A methionine on an exposed strand sat at the center of this site, with binder side chains gathered around it. The target was a Tat pathway signal sequence domain protein from Cohaesibacter, and the design a 73-residue minibinder. All structures and binding effects here were computed, and only experiments could confirm them.

Target: MRTLIFSTVVSCLTLIQPALAQQGGSLDLELNNSVQHDGVCRLSFMVRNGLTVPVKDVGLEVVLLNKDGLAQDFMMLRTGELIKGKRRVRQFDLPDVSCGDIGEILINDVADCQGEGLSPANCLAVLSASSRTSIKLGL

Starting design: QDWFDRALDIVLEELKDVTDPREFAAKANKLAKELSKKNGGPRFFFLFNPDEMTAEEMLEFLERFREARKARQ

Folding the sequences together gives this model.
Amino acid sequence: MRTLIFSTVVSCLTLIQPALAQQGGSLDLELNNSVQHDGVCRLSFMVRNGLTVPVKDVGLEVVLLNKDGLAQDFMMLRTGELIKGKRRVRQFDLPDVSCGDIGEILINDVADCQGEGLSPANCLAVLSASSRTSIKLGL
Amino acid sequence: QDWFDRALDIVLEELKDVTDPREFAAKANKLAKELSKKNGGPRFFFLFNPDEMTAEEMLEFLERFREARKARQ
């Protein structure tokens, strides 16, 4: 509760609490492309560090959902270093996966988030996900 | 997820002395596949980049991953 501030504004009980300004921006994850190579589905993610600090690494637990929405695979991946303000493409090869069988990739958890003042919880809170492909990328 | 945490502990112990990153990645995923079959649930595997990571970095990543999961339990 931010007391100070309001001791006086008081008479105005909150009609709409001011949205807490999102401090420092977001971590943006975009599924940019998918390409089938024999039995391997190669996914390309565009990752952007929109925070005010460098990110040394983000560890994600993701789940592949098929086109019926059923969980097929749990995967652990890391982004590697994300320089403040910069976008990078990170590629991951999914062994024994057909790209055409994936309906959605669900970011199930942020398991690790390394950087000054960062934690899995606060990184999850600022994570943004999108897709340029027919495969959905969800939170 | 309890079995997932136990599986991570097994992988960490089995691979602690592996020094080649391609060997580490392959053995980690082979072991994960075997443990998934025994558990009967969805598969799991690790998306390592052996051209960009040493085996020590892979081990450290898994250790941090496991520690983060313990902190949330």

The binder paired its strand with the target's Q72 to M76 stretch and surrounded that methionine, M76, with its own F4, L8, F46 and F65. A script made each mutant from the baseline, the best design so far.

## Mutant 1

F4->Y + A68->H was favored by the calculation and became the baseline. On the binder's first helix, F4 had touched only target M76, whereas Y4 also reached E61 and F74. On the third helix, H68 kept alanine's contact with target A111, met P120, and used its polar ring to hydrogen-bond with D109 and the V110 backbone. Either mutation could have supplied the gain.

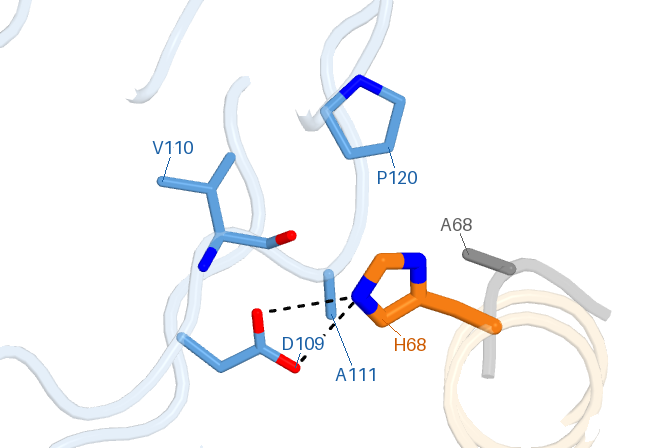
A68->H beside target D109, V110, A111 and P120, with the old side chain gray, the new one orange and target residues blue. The close-ups each come from a single predicted structure, whose polar contacts are dashed; the discussion ignores those that don't recur across predictions.

## Mutant 2

With F65->H, the modelled interaction got weaker, and the baseline stood. This third-helix ring still lay against target M76 and A111 but left E61, while binder Y4 and L8 both lost M76. That wider loosening may have mattered more than the ring's added polarity itself.

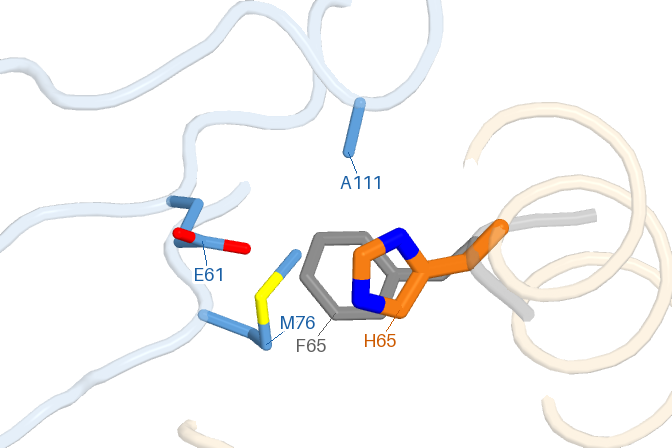
F65->H with target E61, M76 and A111.

## Mutant 3

Q1->D + R72->M left the prediction about level and was not kept. Neither residue at the binder's first position held a target contact. On the third helix, neutral methionine gave up R72's salt bridge to target D109, suggesting that this charge pair contributed little.

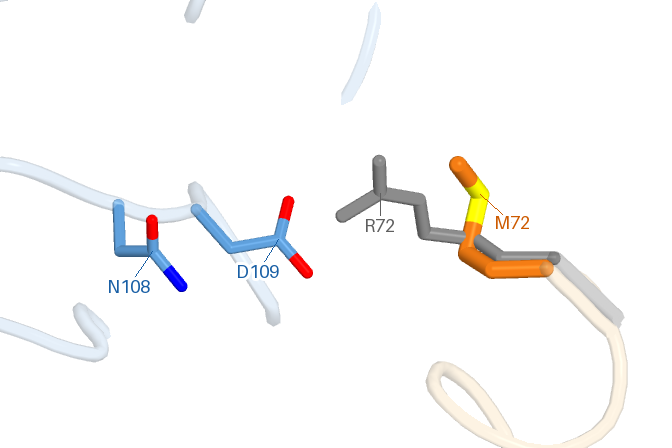
R72->M near target N108 and D109.

## Mutant 4

F45->R + N49->Q was computed to be favorable, and both mutations were carried forward. On the binder's strand, F45 had rested against target M75 and P95. Arginine preserved the strand pairing and the M75 contact, adding a salt bridge to D73 and a hydrogen bond to the P95 backbone. Its greasy stem and charged tip seemed suited to this mixed surface. In the following loop, N49 had only grazed target R90, while the longer Q49 reached F92.

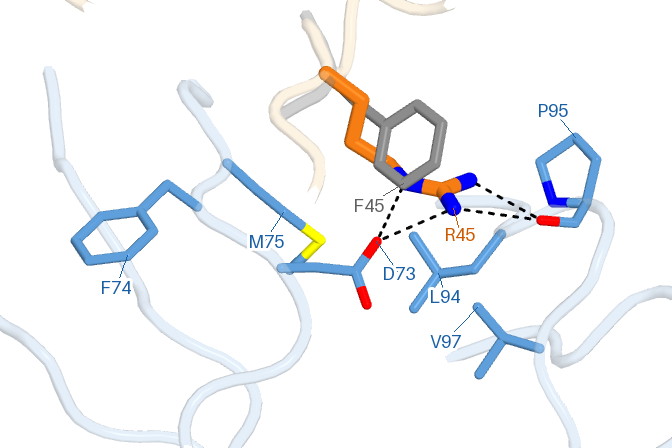
F45->R among target D73, M75 and P95.

## Mutant 5

The calculation disfavored R43->P, so it was dropped. On the binder's strand, R43 had formed backbone hydrogen bonds with target Q72 and F74, a salt bridge with D73 and a hydrogen bond to the D96 backbone. Only the F74 bond survived, and binder P42 lost target A71 and Q72. Proline has neither a charge nor a backbone NH to donate, which probably frayed this end of the pairing.

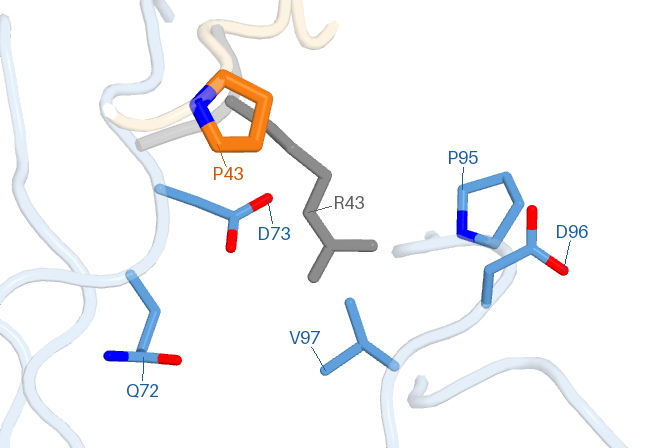
R43->P beside target Q72, D73 and D96.

## Mutant 6

Q49->K + L62->I made no real difference to the modelled interaction, and the baseline stayed. The loop lysine kept glutamine's contact with target F92 and bonded to the Q91 backbone, but its positive charge sat near R90, perhaps cancelling the benefit. On the third helix, I62 lost only leucine's faint touch on target M76.

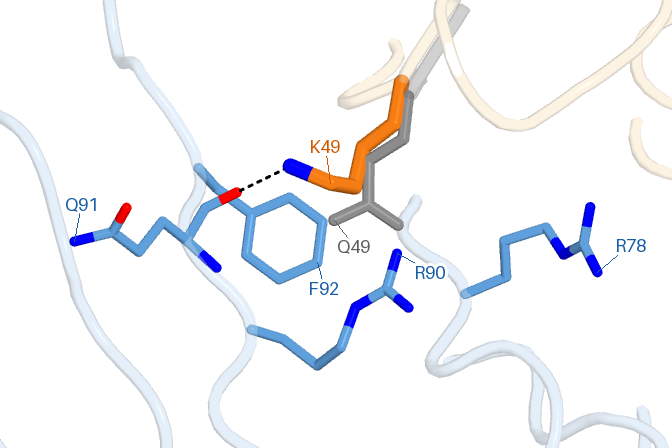
Q49->K with target R90, Q91 and F92.

## Mutant 7

R43->L + F61->S was computed to be unfavorable and was discarded. Like proline, leucine at binder position 43 retained only the backbone bond to target F74. On the third helix, F61 had covered target M76, L77 and R78, whereas serine reached just R78, with a hydrogen bond. Given the proline result, losing R43 could have been enough to explain the decline.

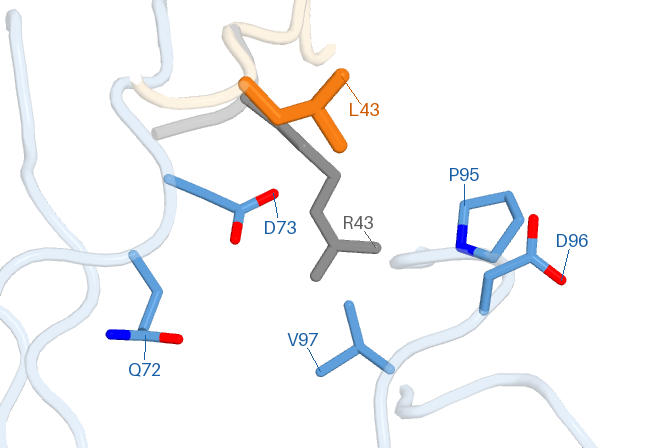
R43->L beside target Q72, D73 and D96.

## Mutant 8

With W3->F, the modelled interaction got stronger, giving a new baseline. Neither ring at this first-helix position made lasting contact with the target, and binder P42 merely traded target F74 for D73. The contacts did not explain the gain.

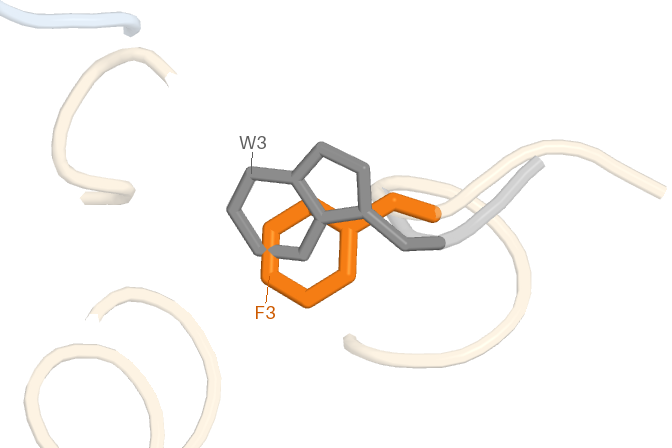
W3->F, with no target residue close enough to draw.

## Mutant 9

R45->F + Q49->N was disfavored by the calculation, so R45 and Q49 remained. Phenylalanine maintained the strand pairing but could not replace arginine's bonds to target D73 and the P95 backbone. The shorter N49 lost a hydrogen bond to target R90 and only brushed F92. This reversal supported the earlier pair without separating their contributions.

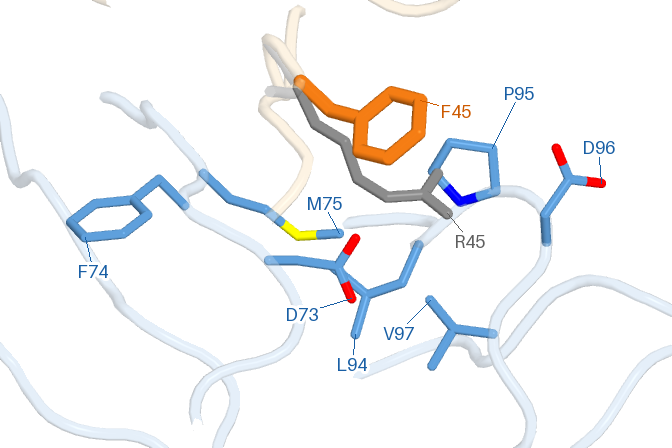
R45->F among target D73, M75 and P95.

## Mutant 10

The calculation favored F44->L, which joined the baseline. On the binder's strand, phenylalanine had touched target F74 and M76, while leucine touched only M76. Next door, binder R43 switched its salt bridge from target D73 to D96. The smaller side chain may have let the strand settle, with R43 and R45 each pairing with a separate target aspartate.

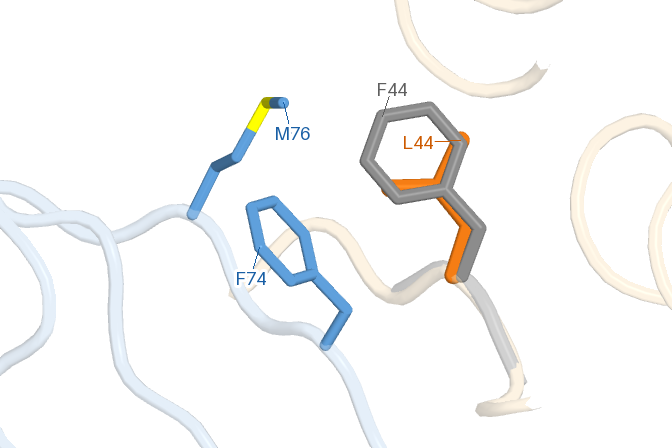
F44->L against target F74 and M76.

## Mutant 11

K33->A + M53->F was computed to be roughly neutral and was set aside. Alanine removed a salt bridge from the binder's second helix to target D96. The loop phenylalanine leaned on target R78 as methionine had, and new hydrogen bonds elsewhere, to target R78 and A111, may have offset the lost bridge.

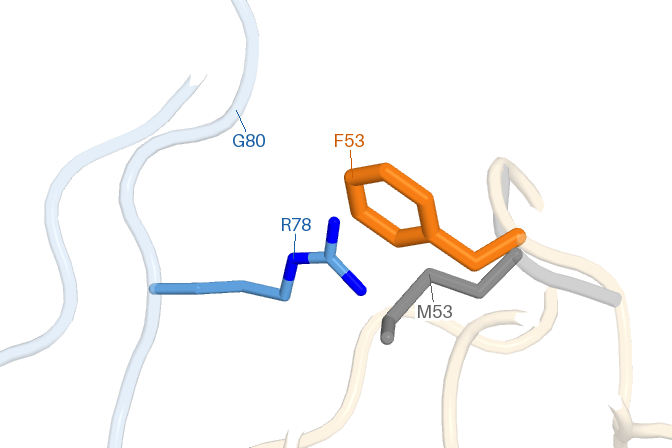
M53->F near target R78 and G80.

## Mutant 12

L8->A + F61->L weakened the modelled interaction and went no further. Alanine on the first helix no longer reached target M76, and L61 kept target R78 but lost M76 and L77. Binder L44 also came off M76. Thinner hydrophobic cover over the methionine was a plausible cause, though neither mutation was tested alone.

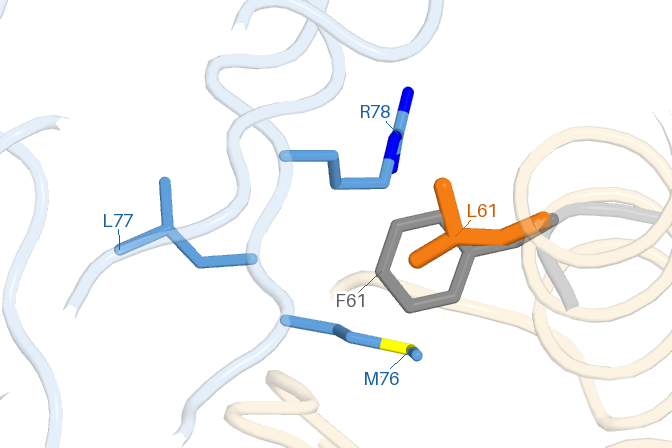
F61->L with target M76, L77 and R78.

## Mutant 13

F65->H, tried on the newer baseline, left the prediction essentially unchanged and was not adopted. Histidine held target L60, M76 and A111 but lost G59 and E61. This time binder L8 stayed on M76, so the mutation's earlier cost apparently depended on its surroundings.

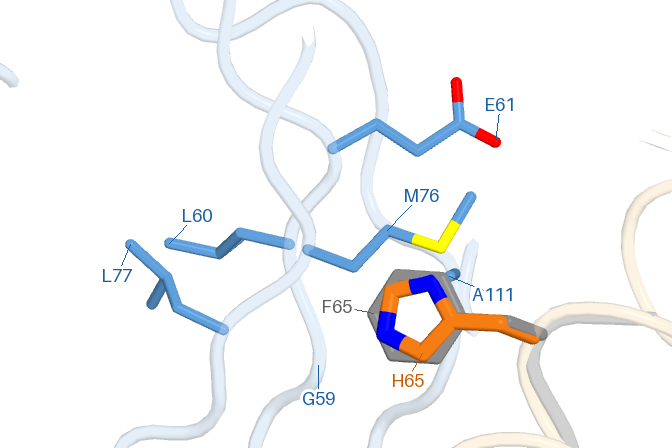
F65->H among target G59, L60, E61, M76 and A111.

## Mutant 14

The calculation disfavored F61->D + F65->L, and the baseline held. Binder D61 formed a salt bridge with target R78, but left M76 and L77 and sat near the like-charged D57. Of F65's broad footprint on the target, leucine retained only M76. Binder L8 and L44 also lost M76, so repulsion and poorer packing may both have contributed.

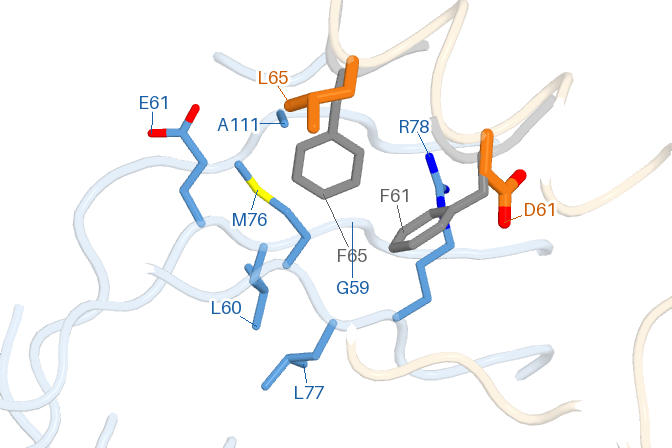
F61->D + F65->L with target E61, M76, R78 and A111.

## Mutant 15

L47->V + R72->E came out about even in the calculation and was not retained. On the binder's strand, valine preserved leucine's contacts with target M75, L77, F92 and L94. E72 gave up arginine's salt bridges to target E61 and D109, again suggesting they were dispensable.

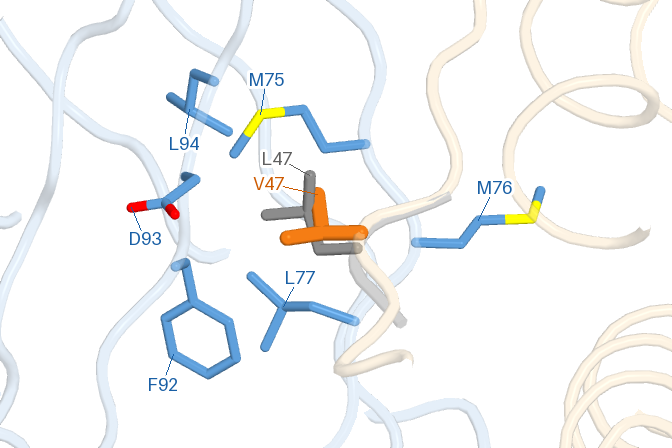
L47->V against target M75, L77, F92 and L94.

## Mutant 16

L47->I was computed to be neutral, so leucine stayed. Isoleucine occupied the same hydrophobic patch and kept the backbone bond to target M76. The patch seemed indifferent to how an aliphatic side chain branched.

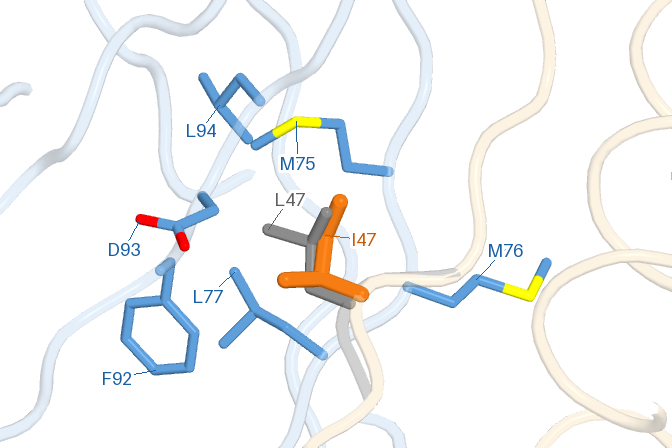
L47->I against target M75, L77, F92 and L94.

## Mutant 17

E57->D + F61->A strengthened the modelled interaction and became the baseline. Binder position 57, on the third helix, had no stable target contact either way. A61 gave up the ring's contacts with target M76 and L77, but stayed against R78 and gained a backbone hydrogen bond to it.

Meanwhile, binder L47 formed a new backbone bond with target R78, and Q49 reached the R78 backbone and T79, although binder H68 lost V110 and P120. Removing the bulky ring may have let the strand pairing extend, but a contribution from E57->D could not be excluded.

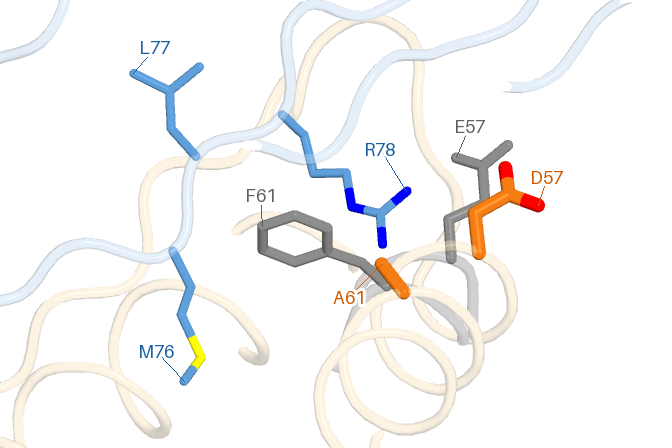
E57->D + F61->A near target M76, L77 and R78.

## Mutant 18

E52->Y + A61->D was computed to be unfavorable and was dropped. In the binder's loop, E52 had formed salt bridges with target R88 and R90 and bonded to the E81 backbone, all of which tyrosine lost. D61 again paired with target R78 while lying near target D57, and the extended strand pairing came undone. Either mutation could have caused the decline.

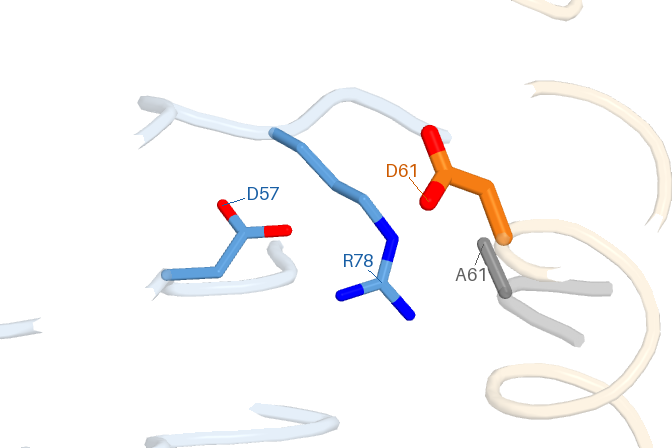
A61->D with target D57 and R78.

## Mutant 19

F65->I produced no appreciable change in the prediction, and phenylalanine stayed. Isoleucine kept target M76, R78 and A111 while losing G59, L60 and E61, which suggested that the ring's extra reach was not essential here.

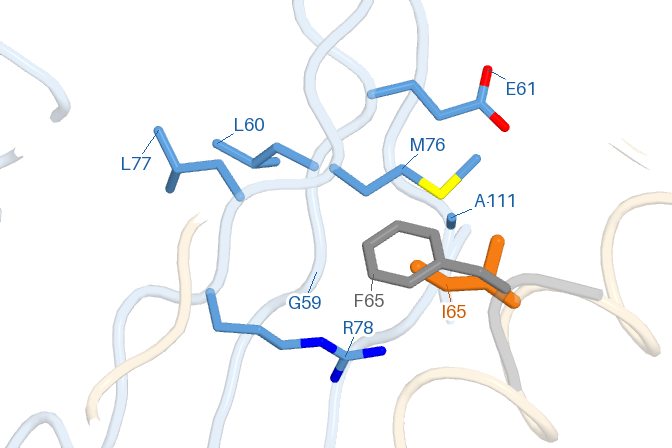
F65->I among target G59, L60, E61, M76, R78 and A111.

## The resulting design

The best design was mutant 17, carrying W3->F + F4->Y + F44->L + F45->R + N49->Q + E57->D + F61->A + A68->H. The calculation favored it over the start by a large margin, and its interface was predicted with confidence.

Final design: QDFYDRALDIVLEELKDVTDPREFAAKANKLAKELSKKNGGPRLRFLFQPDEMTAEDMLEALERFREHRKARQ

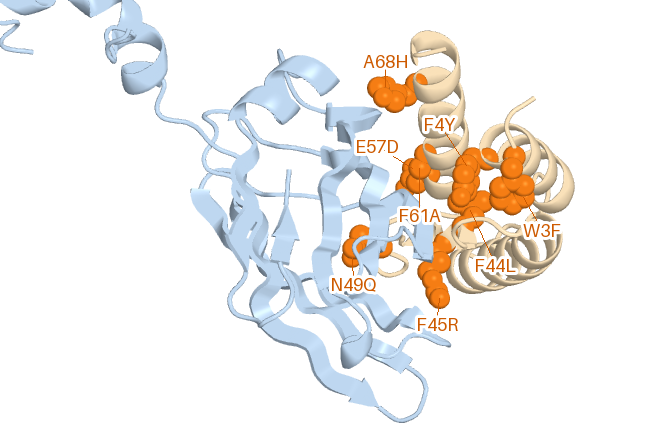
The final complex, with the target pale blue, the binder pale orange and side chains that differ from the start as orange spheres.

## What this target wants

The predictions favored a binder strand paired along target Q72 to R78 through binder positions 43, 45 and 47. Arginines suited 43 and 45, opposite target D96 and D73. At 47, leucine, valine or isoleucine served the target's hydrophobic patch of M75, L77, F92 and L94.

They also favored hydrophobic cover over target M76, supplied by binder L8, L44, F46 and F65. More bulk was not always preferred: leucine beat phenylalanine at 44, isoleucine matched it at 65, and alanine at 61, introduced with binder D57, accompanied longer strand pairing. Around this core, the favored design placed Q49 and acidic E52 by target R90, H68 by target D109 and Y4 on target F74.

The changes to avoid were replacing binder R43 with proline or leucine and, judging from paired mutations, trimming L8, removing the charge of E52, or putting aspartate at 61 beside target D57. Histidine at binder position 65 was at best neutral in the predictions.